# Interface mutations in an antibody Fv modelled against a Streptomyces bacteriocin

The target was a lactococcin 972 family bacteriocin from Streptomyces: MAKVAVTASVLLAGMAVATPAQAASGVTRGHIGCFNYSYGDGISTTTVYFHNICKHTATINIWWKDGRIDYMRAATVKANGKGHLKHTGSIKSIYG

The starting Fv, numbered sequentially along each chain, was: VH: QVQLVESGGGVVKPGGSLRVSCVVSGFTFSVYWMHWVRQAPGKGLEWVSSINQDGSYTNYAESVKGRFTISRDNAKNSLYLQMNSLRAEDTAVYYCARIRLTYFDYGYDDPWGQGTLVTVSS VL: QAVVTQPPSVSGAPGQRVIISCTGSGSNIGADDEVHWYQQLPGTAPKLLIYGNNKRASGVPDRFSGSKSGTSASLAITGLQAEDEADYYCQSVGRNNVLVFGGGTKLTVL

Predicted structure:
């Protein structure tokens, strides 16, 4: 099983949501579960681009925040599938 | 040959508890969000609760929050709704459903089960 | 409580066109929120007709169509047939991930 140091998830489940590598141009890129994803720094809306790199169907969950209002949506994506979802708000978290 | 089969409905007194279950076959249960929707006799559809693919996220209608708990067991292809502190207004047919949240969801035609009747009466 | 409004009933003769409206407050159907439509035949569970505002589910004939403008959506049924007599519900995902069904519309085929 994973070592405790890896389980900084021991830090609290929230840290299991990867902190994406920050791109210099304001584009955020990351990887979680079966998905590679990217998004820009949206002000009013944010589009998340995703790619299921596994050989089986998987679901990416995307959480937008607009002030105190949350919007959670999901995409169930076939093996090697690519797509994008747009919604009002900025990205609060991505879980796959 | 997708099937969603609810069970566990019945008659219960106000203040009582009941657990309804849904057994799923014909699709990969563990990758989909699942939902409970209820319909009181002669009335419309009312969303009750949702759970994501691994159970890490749940949400509830305000009318059932604090009284109902949604859960799933992906190894058994099963969805559950524990209903506590039942009230007369909870009387309804309870449907297990796979409901897409966006057009991008890969899968079938958002299948629903046949429902199980819960009656809360003194 | 979130409210999405549909007319309680509509009717049409065979071969005619009917439109069922679905109107939300801004909190229920925003610009980026999708509207889905379900058909419920008497004594049966609901069946998906339209998803993503205007896309037909598998096996749904093209005489069923959907559209969305602002906080409102519409289901149009052309070439009305007796078997279309059913209840119709719109559905969206509102603020804070609340799934919201419209009140339902009973379609009567005259």
């Amino acid at each position: 099983m994973a070592k405790v140091a890896v389980t900084a998830s021991v830090l609290l489940a929230g840290m299991a949501v990867a902190t994406p590598a920050q791109a210099a141009s304001g584009v955020t890129r990351g990887h979680i579960g079966c998905f590679n994803y990217s998004y820009g720094d949206g002000i009013s809306t944010t589009t998340v681009y995703f790619h299921n790199i596994c050989k089986h169907t998987a679901t990416i969950n995307i959480w937008w925040k607009d002030g105190r209002i949350d919007y959670m949506r999901a995409a169930t994506v076939k093996a090697n599938g690519k797509g994008h979802l747009k919604h009002t708000g900025s990205i609060k978290s991505i879980y796959g | 040959q997708v099937q969603l089969v609810e069970s566990g409905g019945g008659v219960v007194k106000p203040g009582g508890s009941l657990r309804v279950s849904c057994v799923v076959s014909g699709f990969t249960f563990s990758v989909y969000w699942m939902h409970w929707v209820r319909q009181a006799p002669g009335k419309g559809l009312e969303w009750v609760s949702s759970i994501n693919q691994d159970g890490s996220y749940t949400n509830y209608a305000e009318s059932v929050k604090g009284r109902f708990t949604i859960s799933r067991d992906n190894a058994k292809n099963s969805l559950y709704l524990q209903m506590n502190s039942l009230r007369a207004e909870d009387t309804a047919v309870y449907y297990c459903a796979r409901i897409r949240l966006t057009y991008f969801d890969y899968g079938y035609d958002d299948p629903w089960g046949q429902g199980t009747l819960v009656t809360v009466s003194s | 409580q979130a409210v999405v409004t549909q007319p309680p009933s509509v009717s049409g003769a065979p071969g005619q066109r009917v439109i069922i409206s679905c109107t939300g407050s801004g909190s229920n159907i925003g610009a980026d929120d999708e509207v889905h439509w379900y058909q419920q035949l008497p004594g049966t569970a609901p069946k998906l007709l339209i998803y993503g505002n205007n896309k037909r589910a598998s096996g749904v004939p093209d005489r069923f169509s959907g559209s969305k403008s602002g906080t409102s959506a519409s289901l149009a049924i052309t070439g009305l047939q007796a078997e279309d007599e059913a209840d119709y519900y719109c559905q969206s995902v509102g603020r804070n991930n609340v799934l919201v069904f419209g009140g339902g519309t009973k379609l009567t085929v005259l």

All structures and binding outcomes described here were predicted by computation, and none was measured experimentally.

## The VH loops and the target strand around Thr76

Design 1, VH p.Val31Ile + p.Tyr32Arg + p.Ser56Glu, was predicted to impair binding severely. VH Ile31 and Arg32 preserved the contacts with target Thr57, Thr59 and Thr76, while VH Glu56 gave up a marginal one with target Tyr95. Hydrogen bonds lost elsewhere, to target Thr59 and Thr88, suggested an indirect cost. The starting Fv remained the working design.

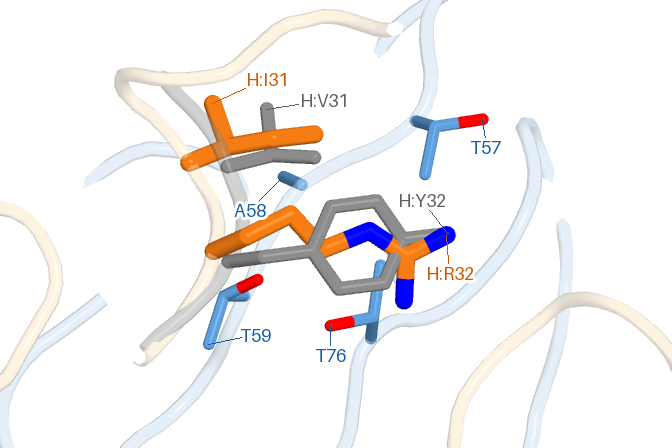
VH p.Val31Ile + p.Tyr32Arg near target Thr57, Thr59 and Thr76, with old side chains gray, new ones orange and target residues blue. In every panel, a dashed line is a polar contact in that particular model; the discussion ignores those that don't recur across predictions.

In design 2, VH p.Thr102Val + p.Asp105Asn, the modelled interface deteriorated sharply. Valine resembles threonine in shape but lacks its hydroxyl, and the hydrogen bond to the target Ala74 backbone disappeared. VH Asn105 lost the bond to the target Thr76 backbone, and the Fv shifted, suggesting that these bonds helped to position CDR-H3.

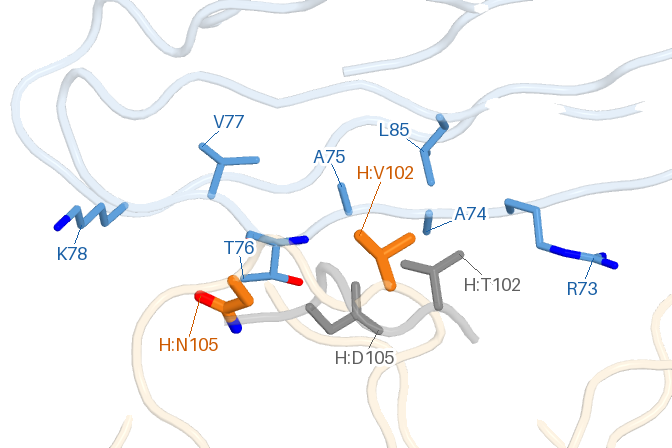
VH p.Thr102Val + p.Asp105Asn beside target Arg73 to Lys78 and Leu85.

Design 3, VH p.Asp54Leu + VH p.Phe104Leu + VL p.Asn97Ser, was computed to be unfavorable. VH Leu104 still met target Phe50 and Gly83 but, unlike the larger ring, did not reach Leu85. VH Leu54 lost target Tyr95, and VL Ser97 retained only its hydrogen bond to the target Met72 backbone. Thinner packing was a plausible cause.

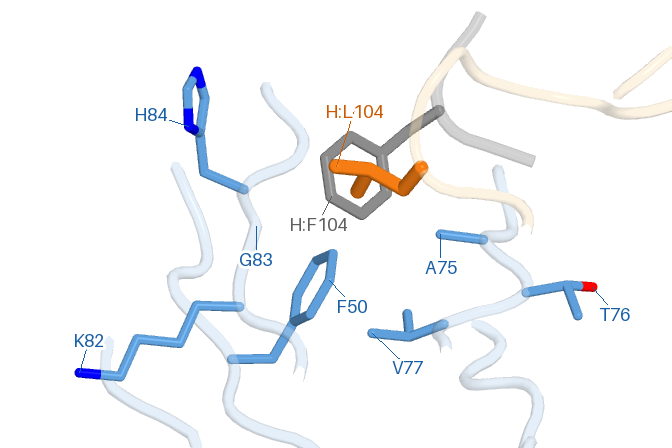
VH p.Phe104Leu among target Phe50, Val77 and Gly83.

Design 4, VH p.Leu101Ile + VL p.Asp33Leu + VL p.Asn96Lys, was expected to hurt binding. Without its carboxylate, VL position 33 lost a salt bridge to target Arg73 and a hydrogen bond to target His87. VH Ile101 no longer lay against that arginine, and VL Lys96 lost the bonds to the target Asp70 backbone.

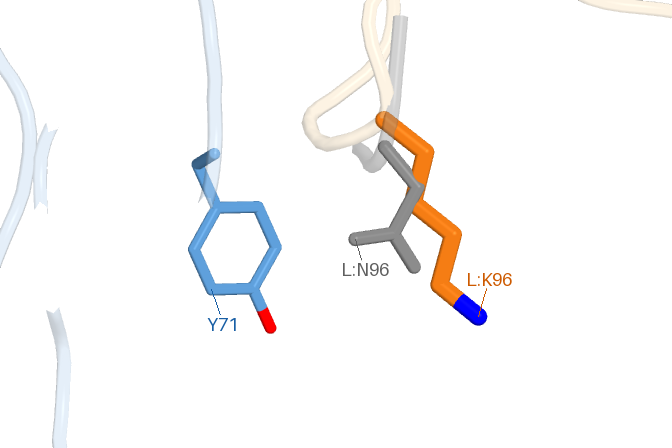
VL p.Asn96Lys near target Tyr71, with the old binder superimposed on the new pose.

Design 5, VH p.Gln53Tyr + p.Thr102Ala + p.Asp105Val, was computed to be highly unfavorable. The original polar side chains had hydrogen-bonded to target Thr59, Asn61, Ala74 and Thr76. The variant could not be placed reliably on the target, so its contacts could not be interpreted.

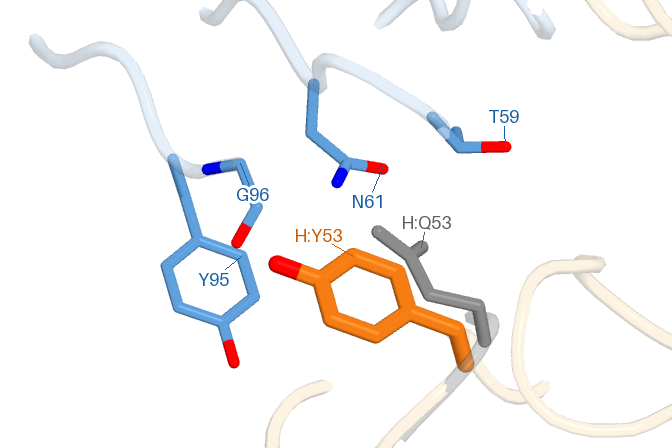
VH p.Gln53Tyr near target Thr59, Asn61 and Tyr95, with the variant superimposed on the earlier pose.

## The VL loops and neighbouring CDR-H3

Design 6, VH p.Tyr57Phe + VL p.Asp32Ser + VL p.Asn96Arg, left predicted binding essentially unchanged and was not retained. VH Phe57 stayed against target Trp63 and added Met72, whereas the mutated VL positions lost their hydrogen bonds to target Thr88 and Asp70. Either those bonds contributed little or the new packing offset them.

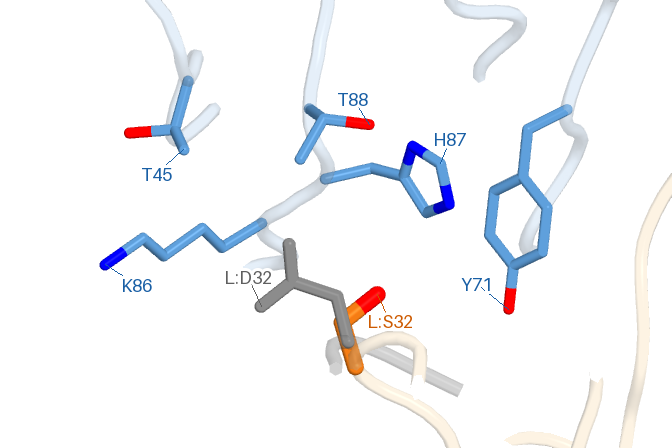
VL p.Asp32Ser beside target Lys86, His87 and Thr88.

With design 7, VH p.Tyr32Asp + VH p.Tyr106His + VL p.Asp33Ile, the modelled interface deteriorated. Both tyrosines had rested on target Thr76, but VH Asp32 only grazed it and VH His106 made no lasting contact. As in design 4, a hydrophobic residue at VL position 33 removed the salt bridge to target Arg73.

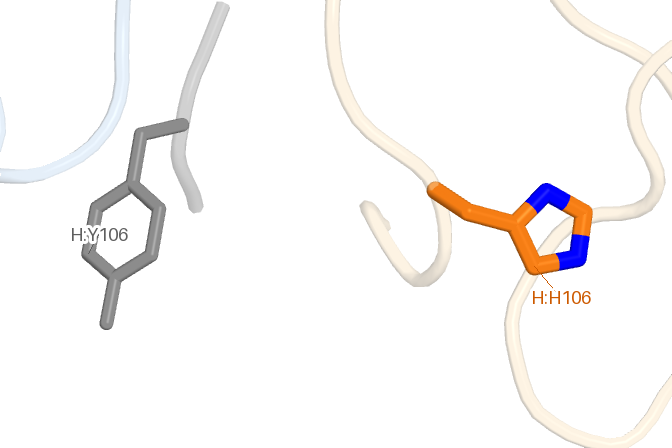
VH p.Tyr106His, with the old binder superimposed on the new pose and no target residue near enough to draw.

Design 8, VH p.Tyr103His + p.Tyr108Ala, was predicted to improve binding and became the working design. VH position 103 exchanged a glancing contact with target His84 for one with Leu85, and VH position 108 had no stable target contact before or after. The contacts did not explain the gain.

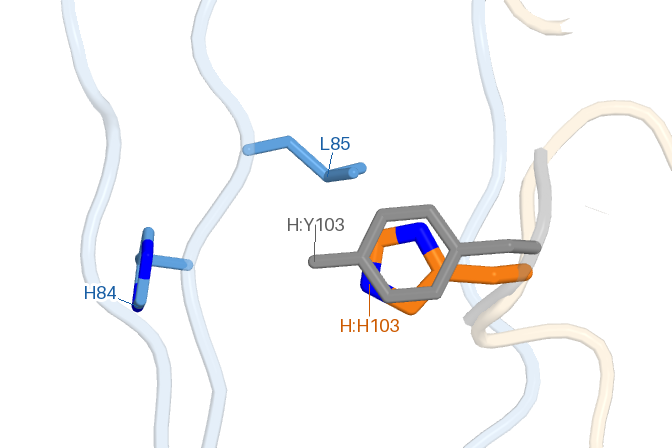
VH p.Tyr103His near target His84 and Leu85.

Design 9, VL p.Arg95Thr + p.Asn97Arg, was expected to hurt binding greatly. The shorter VL Thr95 kept target Tyr71 but lost Ile69. VL Arg97 gave up the hydrogen bond to the target Met72 backbone and brought a positive charge near target Arg73, which lost its packing with VH Leu101 and Thr102. Charge repulsion may have disturbed this region.

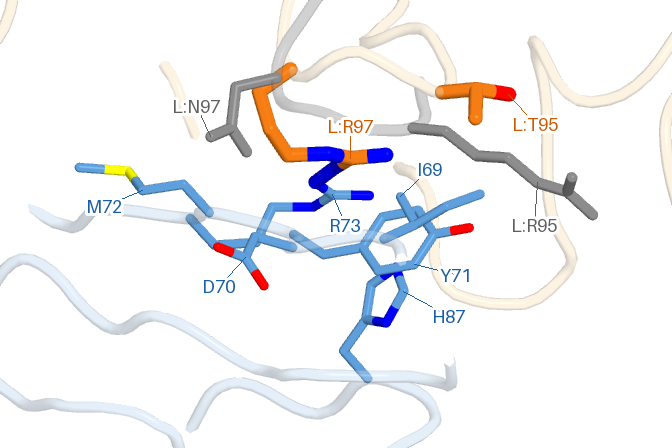
VL p.Arg95Thr + p.Asn97Arg beside target Ile69 to Arg73.

The modelled interface improved in design 10, VH p.Thr102Ser + VH p.Gly107Asn + VL p.Leu99Ile, and all three mutations were carried forward. VH Ser102 kept the hydrogen bond to target Ala74 and the contact with Leu85 but released Arg73, while VH Leu101 gained a backbone bond to target Ala74. A smaller hydroxyl-bearing residue may have let the loop settle against the strand. VH Asn107 only brushed target Thr76 and VL Ile99 made no persistent contact, although either could have acted indirectly.

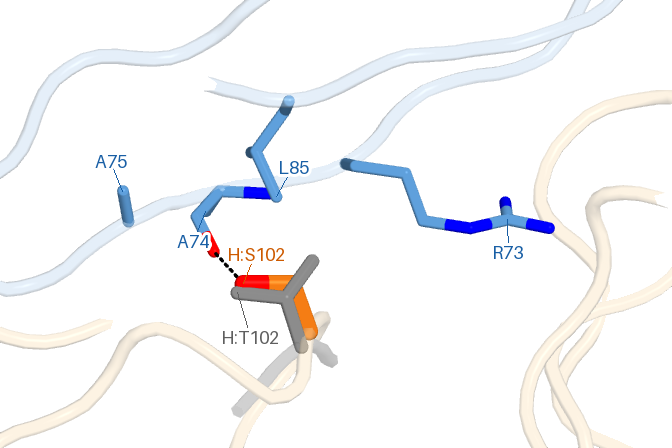
VH p.Thr102Ser among target Arg73, Ala74, Ala75 and Leu85.

Design 11, VH p.Ser102Tyr + VH p.Tyr106Gln + VL p.Arg95Val, was predicted to impair binding strongly. VH Tyr102 lay against target Ala75 and Leu85 without bonding to Ala74, and the Fv moved, perhaps to accommodate the ring. VH Gln106 made a backbone bond to target Thr76 but lost the packing there, and VL Val95 exchanged target Ile69 for Tyr71 and His87.

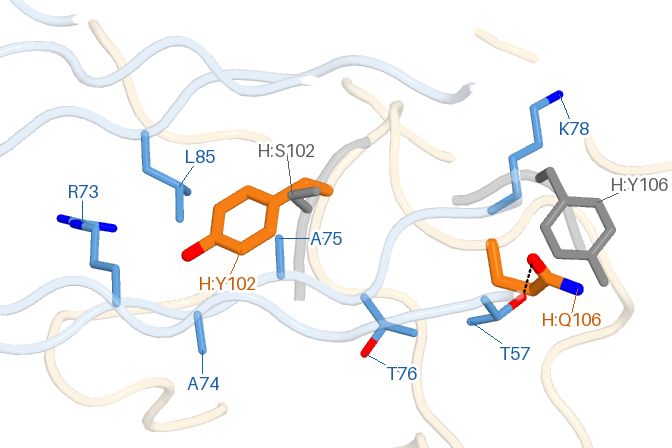
VH p.Ser102Tyr + p.Tyr106Gln near target Ala74, Thr76, Lys78 and Leu85, with the old binder superimposed on the new pose.

## CDR-H2 and the surface around target Trp63

Design 12, VH p.Ser56Val + p.Tyr57Leu, was computed to be unfavorable. Both new side chains reached target Met15, and VH Leu57 still met target Trp63, but hydrogen bonds to target Asn61 and Thr76 were lost elsewhere. The added hydrophobic contact apparently did not compensate for those bonds or for the aromatic ring.

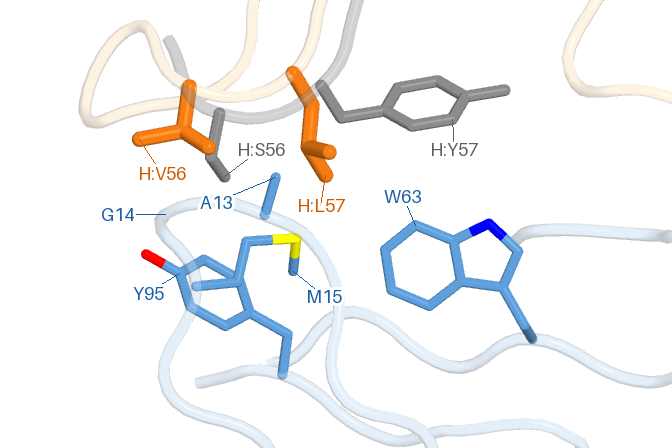
VH p.Ser56Val + p.Tyr57Leu near target Met15, Trp63 and Tyr95.

Design 13, VH p.Asp54Asn + VH p.Tyr106Ile + VL p.Asn97Phe, was expected to help binding and became the working design. VH Ile106 lost target Thr57 but kept the packing against Thr76 and Lys78 and formed a backbone bond with Thr76. VL Phe97 traded a hydrogen bond for contact with target Trp63 alongside Met72, a nonpolar pair well suited to a phenyl ring. These gains presumably outweighed the loss of the bond between VH position 54 and target Tyr95.

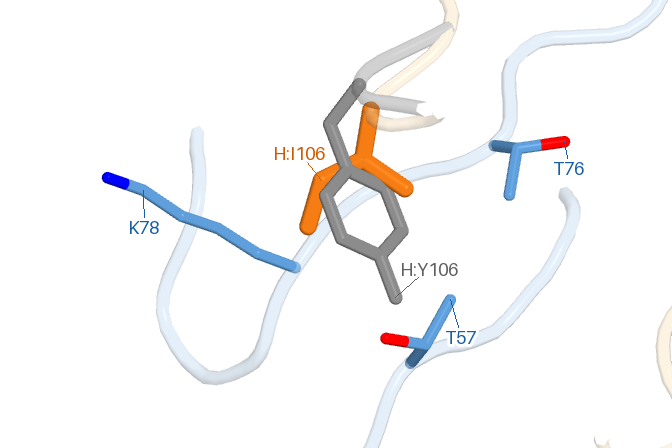
VH p.Tyr106Ile beside target Thr57, Thr76 and Lys78.

In design 14, VH p.Tyr32Trp + p.Asn52Lys + p.Asn54Lys, the modelled interface deteriorated severely. Both asparagines had only skimmed the target; VH Lys52 now met target Asn61, whereas VH Lys54 found no steady partner. VH Trp32 stayed on target Thr76, but the Fv shifted and CDR-H3 lost backbone bonds to target Ala74 and Thr76. Added bulk or charge may have displaced it.

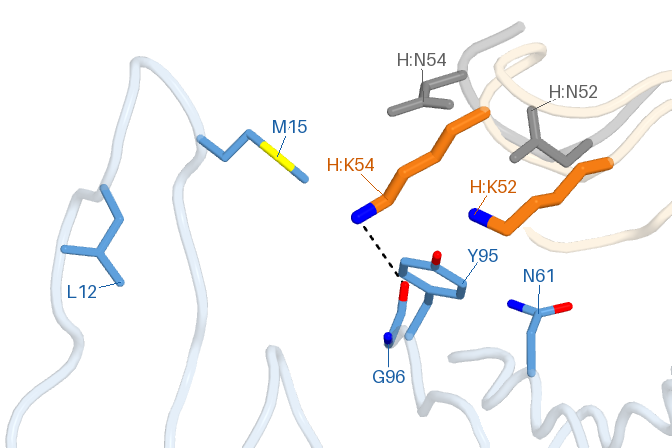
VH p.Asn52Lys + p.Asn54Lys near target Met15, Asn61 and Tyr95.

## The target strands around Ala74 and His87

Design 15, VH p.Ser102Asp + VL p.Arg95Pro, was predicted to impair binding. VH Asp102 bonded to the backbone of target Ala75 instead of Ala74, and nearby VH Phe104 lost target Phe50 and Ala75, suggesting a less well seated loop. VL Pro95 retained target Tyr71 but did not reach Ile69.

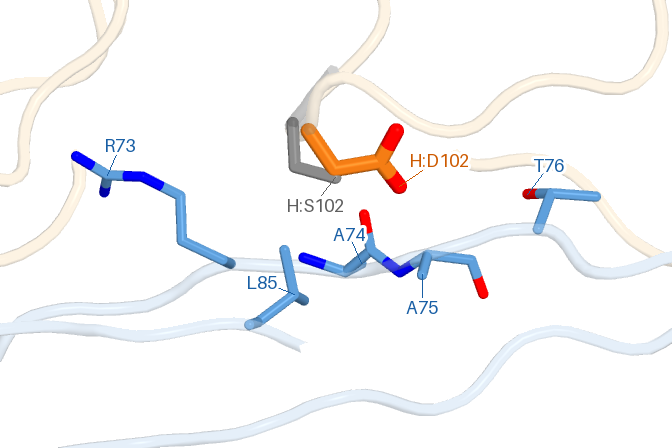
VH p.Ser102Asp beside target Ala74, Ala75 and Leu85.

Design 16, VH p.Asn52Glu + VH p.Ile106Gly + VL p.Asp32Trp, was computed to be unfavorable. VH Glu52 gained packing against target Tyr95, and VL Trp32 covered target Lys86 to Thr88, bonding to His87 instead of Thr88. VH Gly106 bonded to target Lys78 but lost the isoleucine's packing and its bond to target Thr76. Glycine's flexibility may also have loosened CDR-H3.

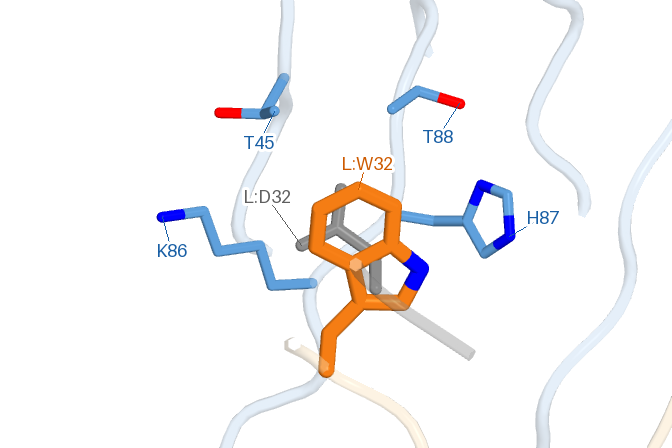
VL p.Asp32Trp beside target Lys86, His87 and Thr88.

## The interface as a whole

Design 13 was the best overall, with a confidently modelled interface and predicted binding far better than that of the starting Fv. It carried VH p.Asp54Asn + p.Thr102Ser + p.Tyr103His + p.Tyr106Ile + p.Gly107Asn + p.Tyr108Ala and VL p.Asn97Phe + p.Leu99Ile.

Its sequence was: VH: QVQLVESGGGVVKPGGSLRVSCVVSGFTFSVYWMHWVRQAPGKGLEWVSSINQNGSYTNYAESVKGRFTISRDNAKNSLYLQMNSLRAEDTAVYYCARIRLSHFDINADDPWGQGTLVTVSS VL: QAVVTQPPSVSGAPGQRVIISCTGSGSNIGADDEVHWYQQLPGTAPKLLIYGNNKRASGVPDRFSGSKSGTSASLAITGLQAEDEADYYCQSVGRNFVIVFGGGTKLTVL

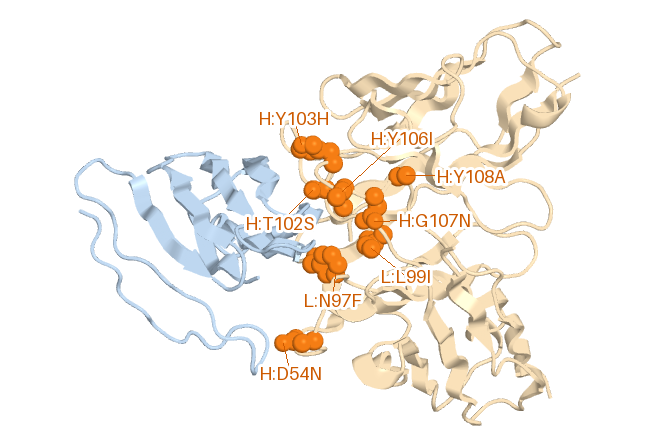
The whole final complex, with the target pale blue, the binder pale orange and side chains that differ from the start as orange spheres.

Because mutations always came in groups, preferences at single positions remained inferences. The predictions favored a CDR-H3 hydrogen-bonded along target Ala74 to Thr76 through the backbones of VH Leu101, Phe104 and Ile106. This went with a small hydroxyl-bearing residue at VH 102, phenylalanine at VH 104 against target Phe50, and a side chain at VH 106 able to cover target Thr76 and Lys78.

Around this core, they favored aspartate at VL 33 opposite target Arg73, arginine at VL 95 reaching target Ile69, and aromatic rings at VL 97 and VH 57 against target Trp63. VH Tyr32 remained on target Thr76, and VH Trp33 and Gln53 supplied hydrogen bonds to target Asn61.

The predictions argued against nonpolar, bulky or acidic residues at VH 102, glycine at VH 106, hydrophobic replacements at VL 33, charged residues at VH 32 or 52, and a positive charge at VL 97 beside target Arg73.